How does a protein get a grip on a patch of helices whose side chains are mostly greasy, with a few polar groups scattered among them? That is the problem posed by this site on a PEP-utilising enzyme mobile domain-containing protein from Actinomycetota. Our binder is a nanobody, numbered sequentially along its chain, as is the target. Every structure and every verdict on binding here comes from computation, not experiment.

Here is the target: MTTIGQGQVAFAGAVEGVVAHADDVQQVFGLMQRPDLDEVILLTESASATAVVPLLAKVRGVICRSGGMTSHLALVSREFGLPCIMGAELEPDEVLEGRRVRLAEDGTIALA

And here is the starting nanobody: EVQLQASGGGFVQPGGSLRLSCAASGATFNLLIMGWFRQAPGKEREFVSAIDLRGLDTHYYADSVKGRFTISRDNSKNTVYLQMNSLRAEDTATYYCAWLMLYGPGDPYLYWGQGTQVTVSS

Predicted starting complex, target first:
């Protein structure tokens, strides 16, 4: 298991899932149509993107590369009881779409 | 219950124009984003355009339609329009509108309207 990043824990949970990017409106609409969202870990760049909020009720976890503990994404994630890591710094710096990852309760992100 | 009514399709020659409408009823207070999608026979449904309805009316376009299609809304109605100019044969498809709605915990929705046919041909 390879650690690829770390962030601030907005809501703790140990979960494993398949990464899907949610950085534009096309990706949000596409994801809303997937039958397997309960296996998905969202990866998004913006903590203030309200378009992703409907996905937060369906996905297994969320990683956001920006924002902090008072962001809208963090607040909504806590309301849903959704494992959420904010301000994530990921290595290597590449697209993780389709990769299986593990979120640890301490904010560690690893390839599964 | 949200109901979506898409209309405005038809037959048009290349270079022509059509205006599609999508009217929503039932839950308009919670509308976040309206999107237009299209599906040609034998192809997967593809994104065309979207408008974010909260405050700034941010507009999104697929590269294939940018500069030719314009999405807009009527402030006095729950209606979003897609103005399609300079139509090409490859724009021939069934066009669908979809509404992404925001609700509190556990209840987000994506709703699809019935399709309207656009045919661009000789």
């Amino acid at each position: 298991m390879t650690t690829i990043g770390q962030g601030q824990v907005a809501f703790a949970g140990a979960v494993e899932g398949v990464v899907a990017h949610a950085d534009d409106v096309q990706q949000v609409f596409g994801l809303m149509q997937r039958p397997d969202l309960d296996e998905v870990i969202l990866l998004t760049e913006s903590a203030s993107a309200t378009a992703v909020v409907p996905l937060l009720a369906k996905v297994r976890g969320v990683i956001c590369r920006s924002g902090g503990m008072t962001s809208h994404l963090a607040l909504v994630s806590r309301e849903f009881g959704l494992p959420c890591i904010m301000g994530a710094e990921l290595e290597p710096d590449e697209v993780l779409e389709g990769r299986r990852v593990r979120l640890a309760e301490d904010g560690t992100i690893a390839l599964a | 219950e949200v109901q979506l009514q898409a209309s405005g399709g038809g037959f048009v020659q290349p270079g022509g124009s059509l205006r599609l409408s999508c009217a929503a009823s039932g839950a308009t207070f919670n509308l976040l984003i309206m999107g237009w999608f299209r599906q040609a026979p034998g192809k997967e449904r593809e994104f065309v355009s979207a408008i974010d309805l909260r405050g700034l009316d941010t507009h999104y376009y697929a590269d294939s339609v940018k500069g030719r299609f314009t999405i807009s809304r009527d402030n006095s109605k729950n209606t979003v329009y897609l103005q399609m100019n300079s139509l090409r044969a490859e724009d021939t498809a069934t066009y669908y509108c979809a509404w992404l709605m925001l609700y509190g915990p556990g209840d987000p929705y994506l709703y699809w309207g019935q399709g309207t046919q656009v045919t661009v041909s000789s």

A script makes each change on the baseline, the best design so far.

We begin with L100V in the binder's CDR3 loop, where leucine rests against the target's Phe29, Met32 and Pro54. Predicted affinity is about the same, so the baseline stays. Valine keeps Phe29 and Pro54 but misses Met32, and binder Leu102 leaves target Val53, apparently at little cost.

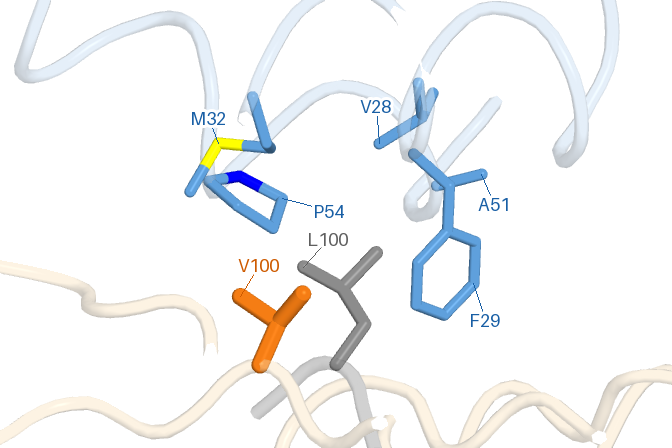
L100V beside target Phe29, Met32 and Pro54, with the old side chain gray, the new one orange and target residues blue. These views use one predicted model apiece and draw its polar contacts as dashes; the text counts only contacts that most of the models share.

The second trial, R54Y, replaces a CDR2 arginine that touches and hydrogen-bonds to target Thr50. It is predicted to diminish binding, and arginine stays. The model cannot place this variant reliably, so a poor fit for the rigid ring is only a guess.

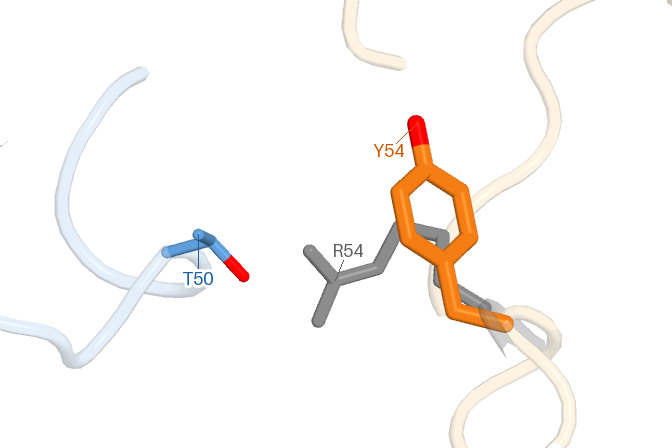
R54Y near target Thr50, laid onto the earlier design's pose.

Next comes G106R, at a CDR3 glycine with no stable target contact. Predicted affinity increases, giving us a new baseline. Arginine lies against target Phe80 and hydrogen-bonds to the backbone of Glu79. Binder Pro108 also gains target Met32 and Lys58, while binder Leu102 loses target Val53. The long side chain probably gives the loop another anchor.

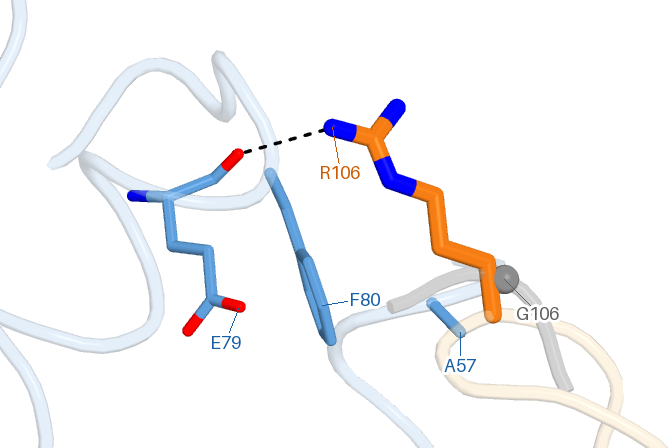
G106R with target Ala57, Glu79 and Phe80.

Now take L100I, where the binder's leucine currently touches target Met32 and Pro54. This design is predicted to bind more tightly, and we carry it forward. Isoleucine keeps both and adds Phe29, although binder Ile33 loses target Val25. Leucine and isoleucine are isomers, so shape is the likely explanation.

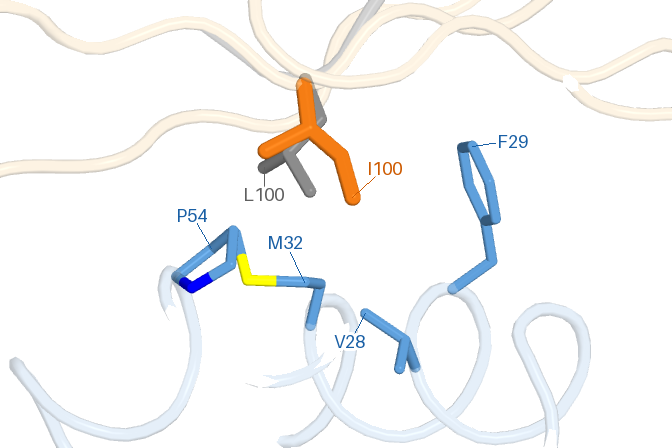
L100I among target Val28, Phe29, Met32 and Pro54.

Trial five pairs R54I with P108V. The arginine touches target Thr50 and bonds to its backbone; the proline meets target Met32, Pro54, Ala57 and Lys58. The predicted effect is positive, and both changes are kept.

Ile54 now covers target Thr50, Val53 and Pro54. Val108 retains Met32, Pro54 and Ala57 and makes a backbone hydrogen bond to Lys58. Binder Asp52 and Gly55 gain hydrogen bonds to target Ala51 and Thr50 respectively, and binder Ile33 recovers target Val25. Broader nonpolar contact and a backbone freed from proline's ring may both help, but we cannot divide the credit.

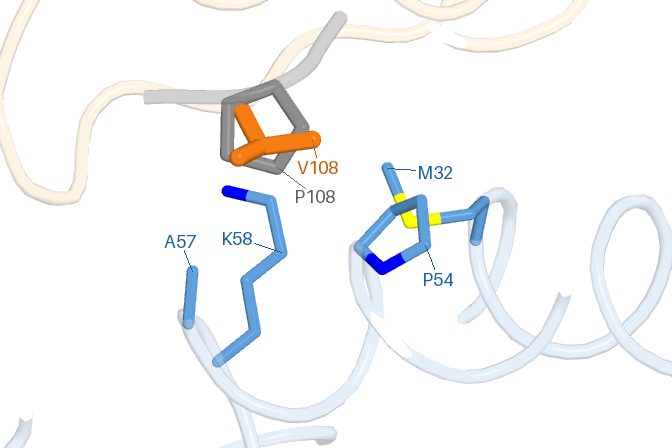
P108V with target Met32, Pro54, Ala57 and Lys58.

What about G35F, at a CDR1 glycine that only grazes target Phe29? Predicted affinity decreases, so glycine stays. The new ring reaches target Val25 and Phe29, but, among other shifts, binder Ile33 and Ile100 both lose Phe29. It seems to displace packing that was already useful.

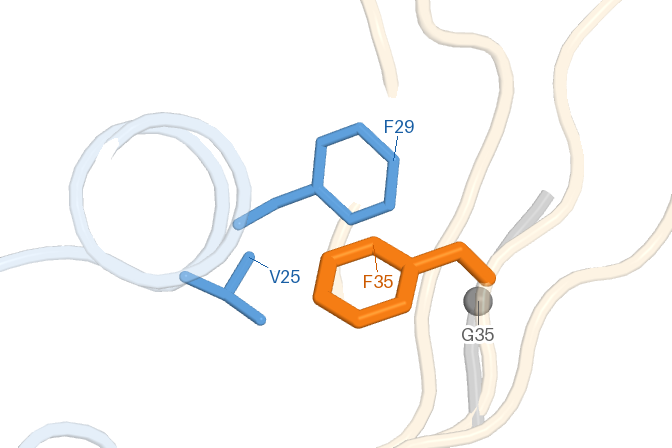
G35F beside target Val25 and Phe29.

In trial seven, I100F replaces the isoleucine lying against target Phe29, Met32 and Pro54. The variant is predicted to bind far more weakly and is dropped. Phenylalanine keeps those partners and even adds Val28. However, binder Ile54 loses target Pro54, binder Leu110 loses target Met32, and binder Gly55 loses its bond to target Thr50. The bulky ring plausibly wedges the surfaces apart.

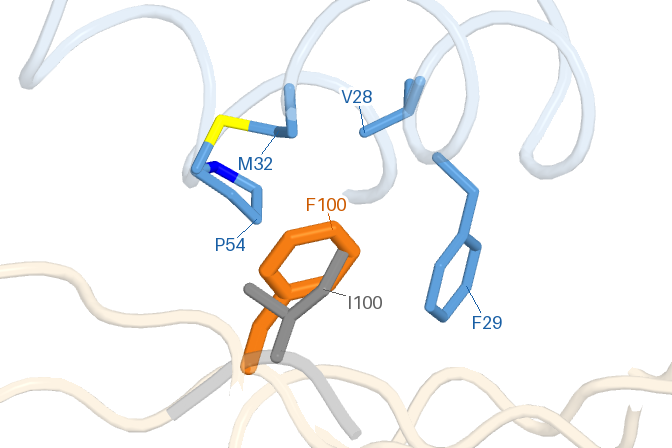
I100F among target Val28, Phe29, Met32 and Pro54.

Next we combine D52E and P105T. The CDR2 aspartate hydrogen-bonds to target Thr50 and the backbone of Ala51, while the CDR3 proline just brushes target Phe80. Predicted affinity hardly moves, and neither change is kept. Glutamate touches Thr50 and Ala51 but bonds only to Thr50, and threonine remains marginal. Binder Ile54 and Gly55 lose contacts, perhaps offsetting any gain.

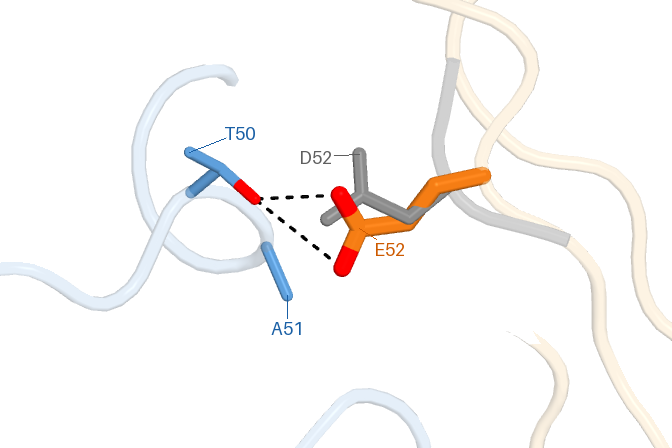
D52E with target Thr50 and Ala51.

Trial nine brings L31V, at a CDR1 leucine without lasting target contact, and D52V, at that same hydrogen-bonding aspartate. The pair is predicted to boost binding and enters the baseline. Val31 makes no steady contact either, while Val52 nestles against target Thr50 and Ala51. Binder Gly55 and Trp112 lose target Thr50 and Gln33 respectively. Stripping water from a carboxylate is costly, so a small nonpolar group may suit this spot better, though neither change is tested alone.

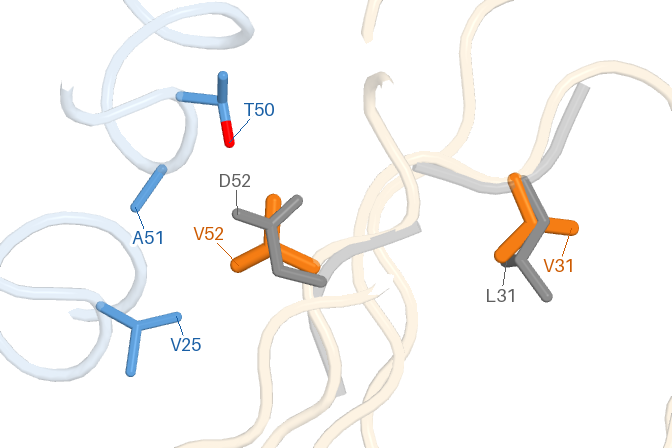
D52V and L31V with target Val25, Thr50 and Ala51.

Then come M34L in CDR1 and L56G in CDR2, where neither original residue consistently meets the target. The predicted effect is neutral, and the baseline stands. Leu34 skims target Phe29 and the backbone of binder Ile54 gains a hydrogen bond to target Thr50, seemingly too little to matter.

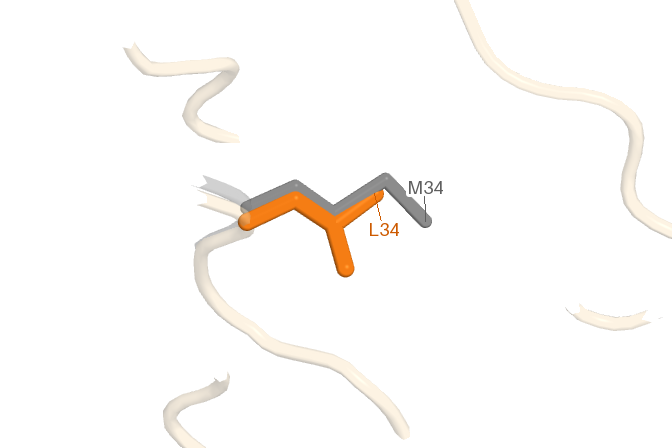
M34L, with no target residue close enough to draw.

Trial eleven is N30R, at a CDR1 asparagine with no regular partner on the target. By the model, binding is about as likely as before, so asparagine stays. Arginine finds no partner either, which probably explains the indifference.

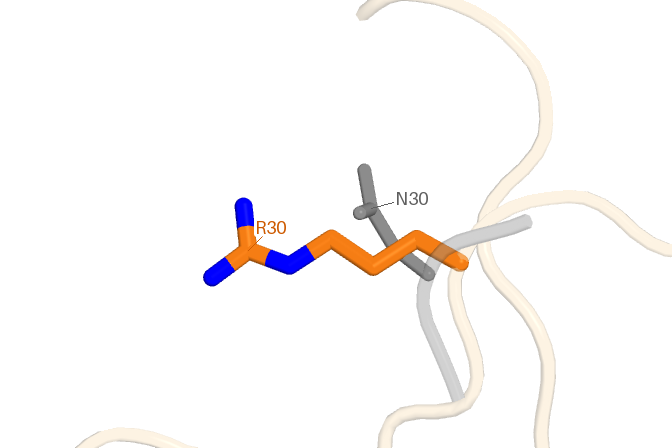
N30R, with no target residue near enough to show.

With A98S we turn to a CDR3 alanine touching target Phe29. Predicted affinity is essentially unchanged, and we keep alanine. Serine makes the same contact, suggesting that there is room for a small hydroxyl.

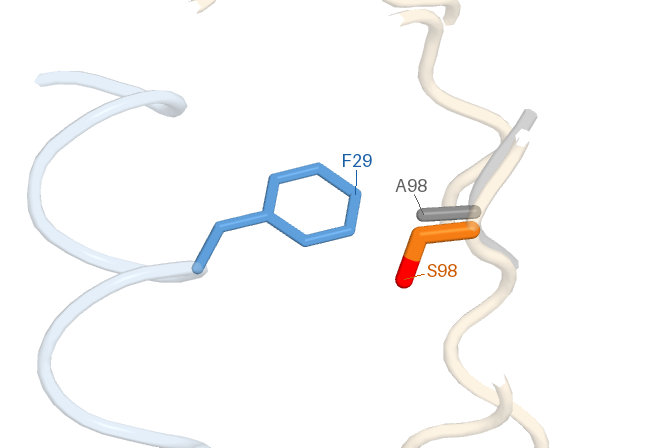
A98S beside target Phe29.

Now consider R106L with L110E, both in CDR3. The arginine at this point rests on target Phe80 and bonds to its backbone; the leucine lies across target Phe29, Met32 and Gln33. The predicted effect is negative, so both changes are discarded. Leu106 touches target Ala57 and Phe80 without the hydrogen bond. Glu110 bonds to Gln33 but brings a charge beside nonpolar Phe29 and Met32. Either change could be responsible.

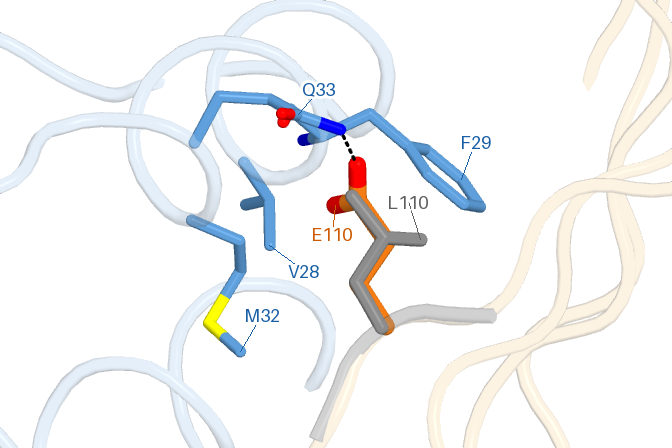
L110E with target Val28, Phe29, Met32 and Gln33.

Trial fourteen joins I33K to R106Y. The CDR1 isoleucine contacts target Val25, Phe29, Ala51 and Pro54, and the arginine holds target Phe80. By the model, this design is far less likely to bind, and it is set aside. No trustworthy bound arrangement emerges. Burying lysine's charge is a reasonable suspect, but replacing the arginine may also contribute.

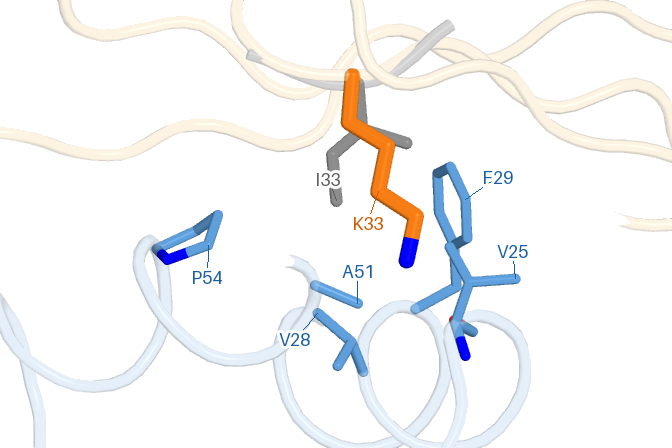
I33K laid onto the earlier design's pose, among target Val25, Phe29, Ala51 and Pro54.

L110Y changes only the binder leucine spanning target Phe29, Met32 and Gln33. Predicted affinity decreases, and leucine remains. Tyrosine keeps all those partners and adds a hydrogen bond to Gln33, so the contacts do not explain the result. Like glutamate, it may be too polar for this spot.

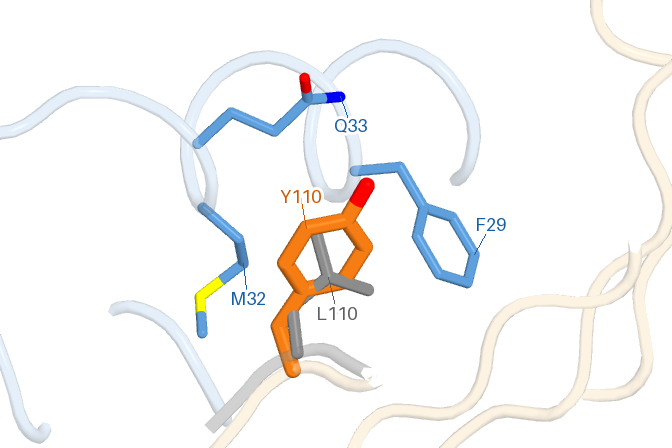
L110Y beside target Phe29, Met32 and Gln33.

In trial sixteen, A98L accompanies I100L. The alanine touches target Phe29, and the isoleucine touches Phe29, Met32 and Pro54. Together the changes are predicted to diminish binding greatly, and the baseline holds. The partners are unchanged and offer no explanation. Crowding around Phe29 is possible, and leucine already trailed isoleucine at position 100, but the effect of A98L is not isolated.

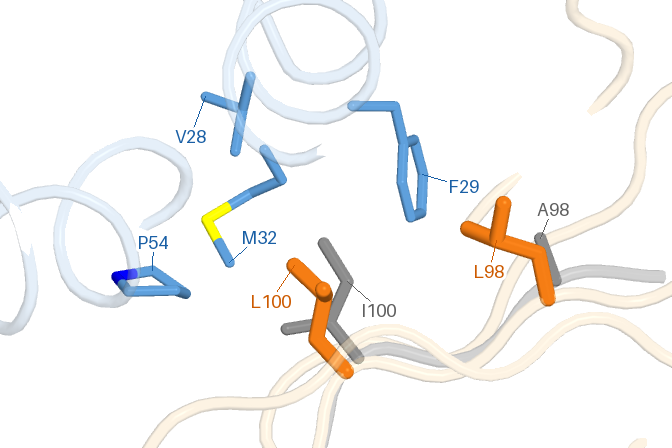
I100L and A98L among target Val28, Phe29, Met32 and Pro54.

The best design overall therefore carries L31V, D52V, R54I, L100I, G106R and P108V. It is predicted to bind far more tightly than the starting nanobody, and its interface is modelled with confidence.

Here is its sequence: EVQLQASGGGFVQPGGSLRLSCAASGATFNVLIMGWFRQAPGKEREFVSAIVLIGLDTHYYADSVKGRFTISRDNSKNTVYLQMNSLRAEDTATYYCAWIMLYGPRDVYLYWGQGTQVTVSS

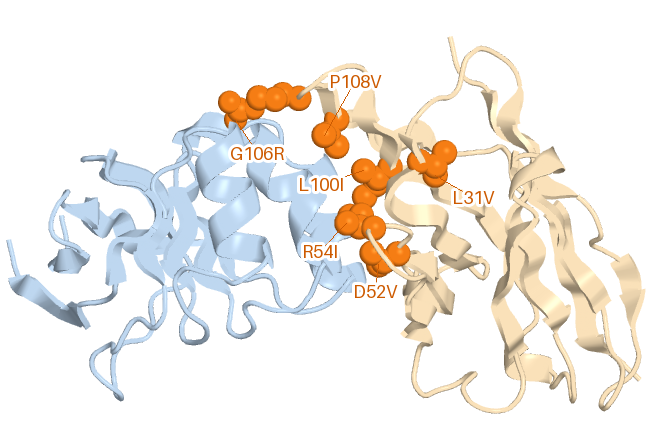
The whole final complex, with the target pale blue, the binder pale orange and side chains that differ from the start as orange spheres.

So what does this target want? The predictions favor a closely fitted nonpolar surface over its Val25, Phe29, Met32 and Pro54. The binder supplies that with aliphatic Leu32, Ile33, Ile100, Val108 and Leu110, supported by the framework aromatics Phe37, Phe47 and Tyr60. Around target Thr50, the favored design uses branched, nonpolar Val52 and Ile54, though each arrived with a second change. Its hydrogen bonds run from binder Arg106 to the backbone of target Phe80, and from the backbone of binder Val108 to target Lys58.

The predictions also favor keeping binder position 35 small, and probably 98 too. They argue against aromatic rings at 35, 54, 100 and 110 and, more tentatively because the changes were paired, against charge at 33 or 110 and against giving up Arg106. On this surface, an extra contact is not expected to pay when it disturbs the packing next door.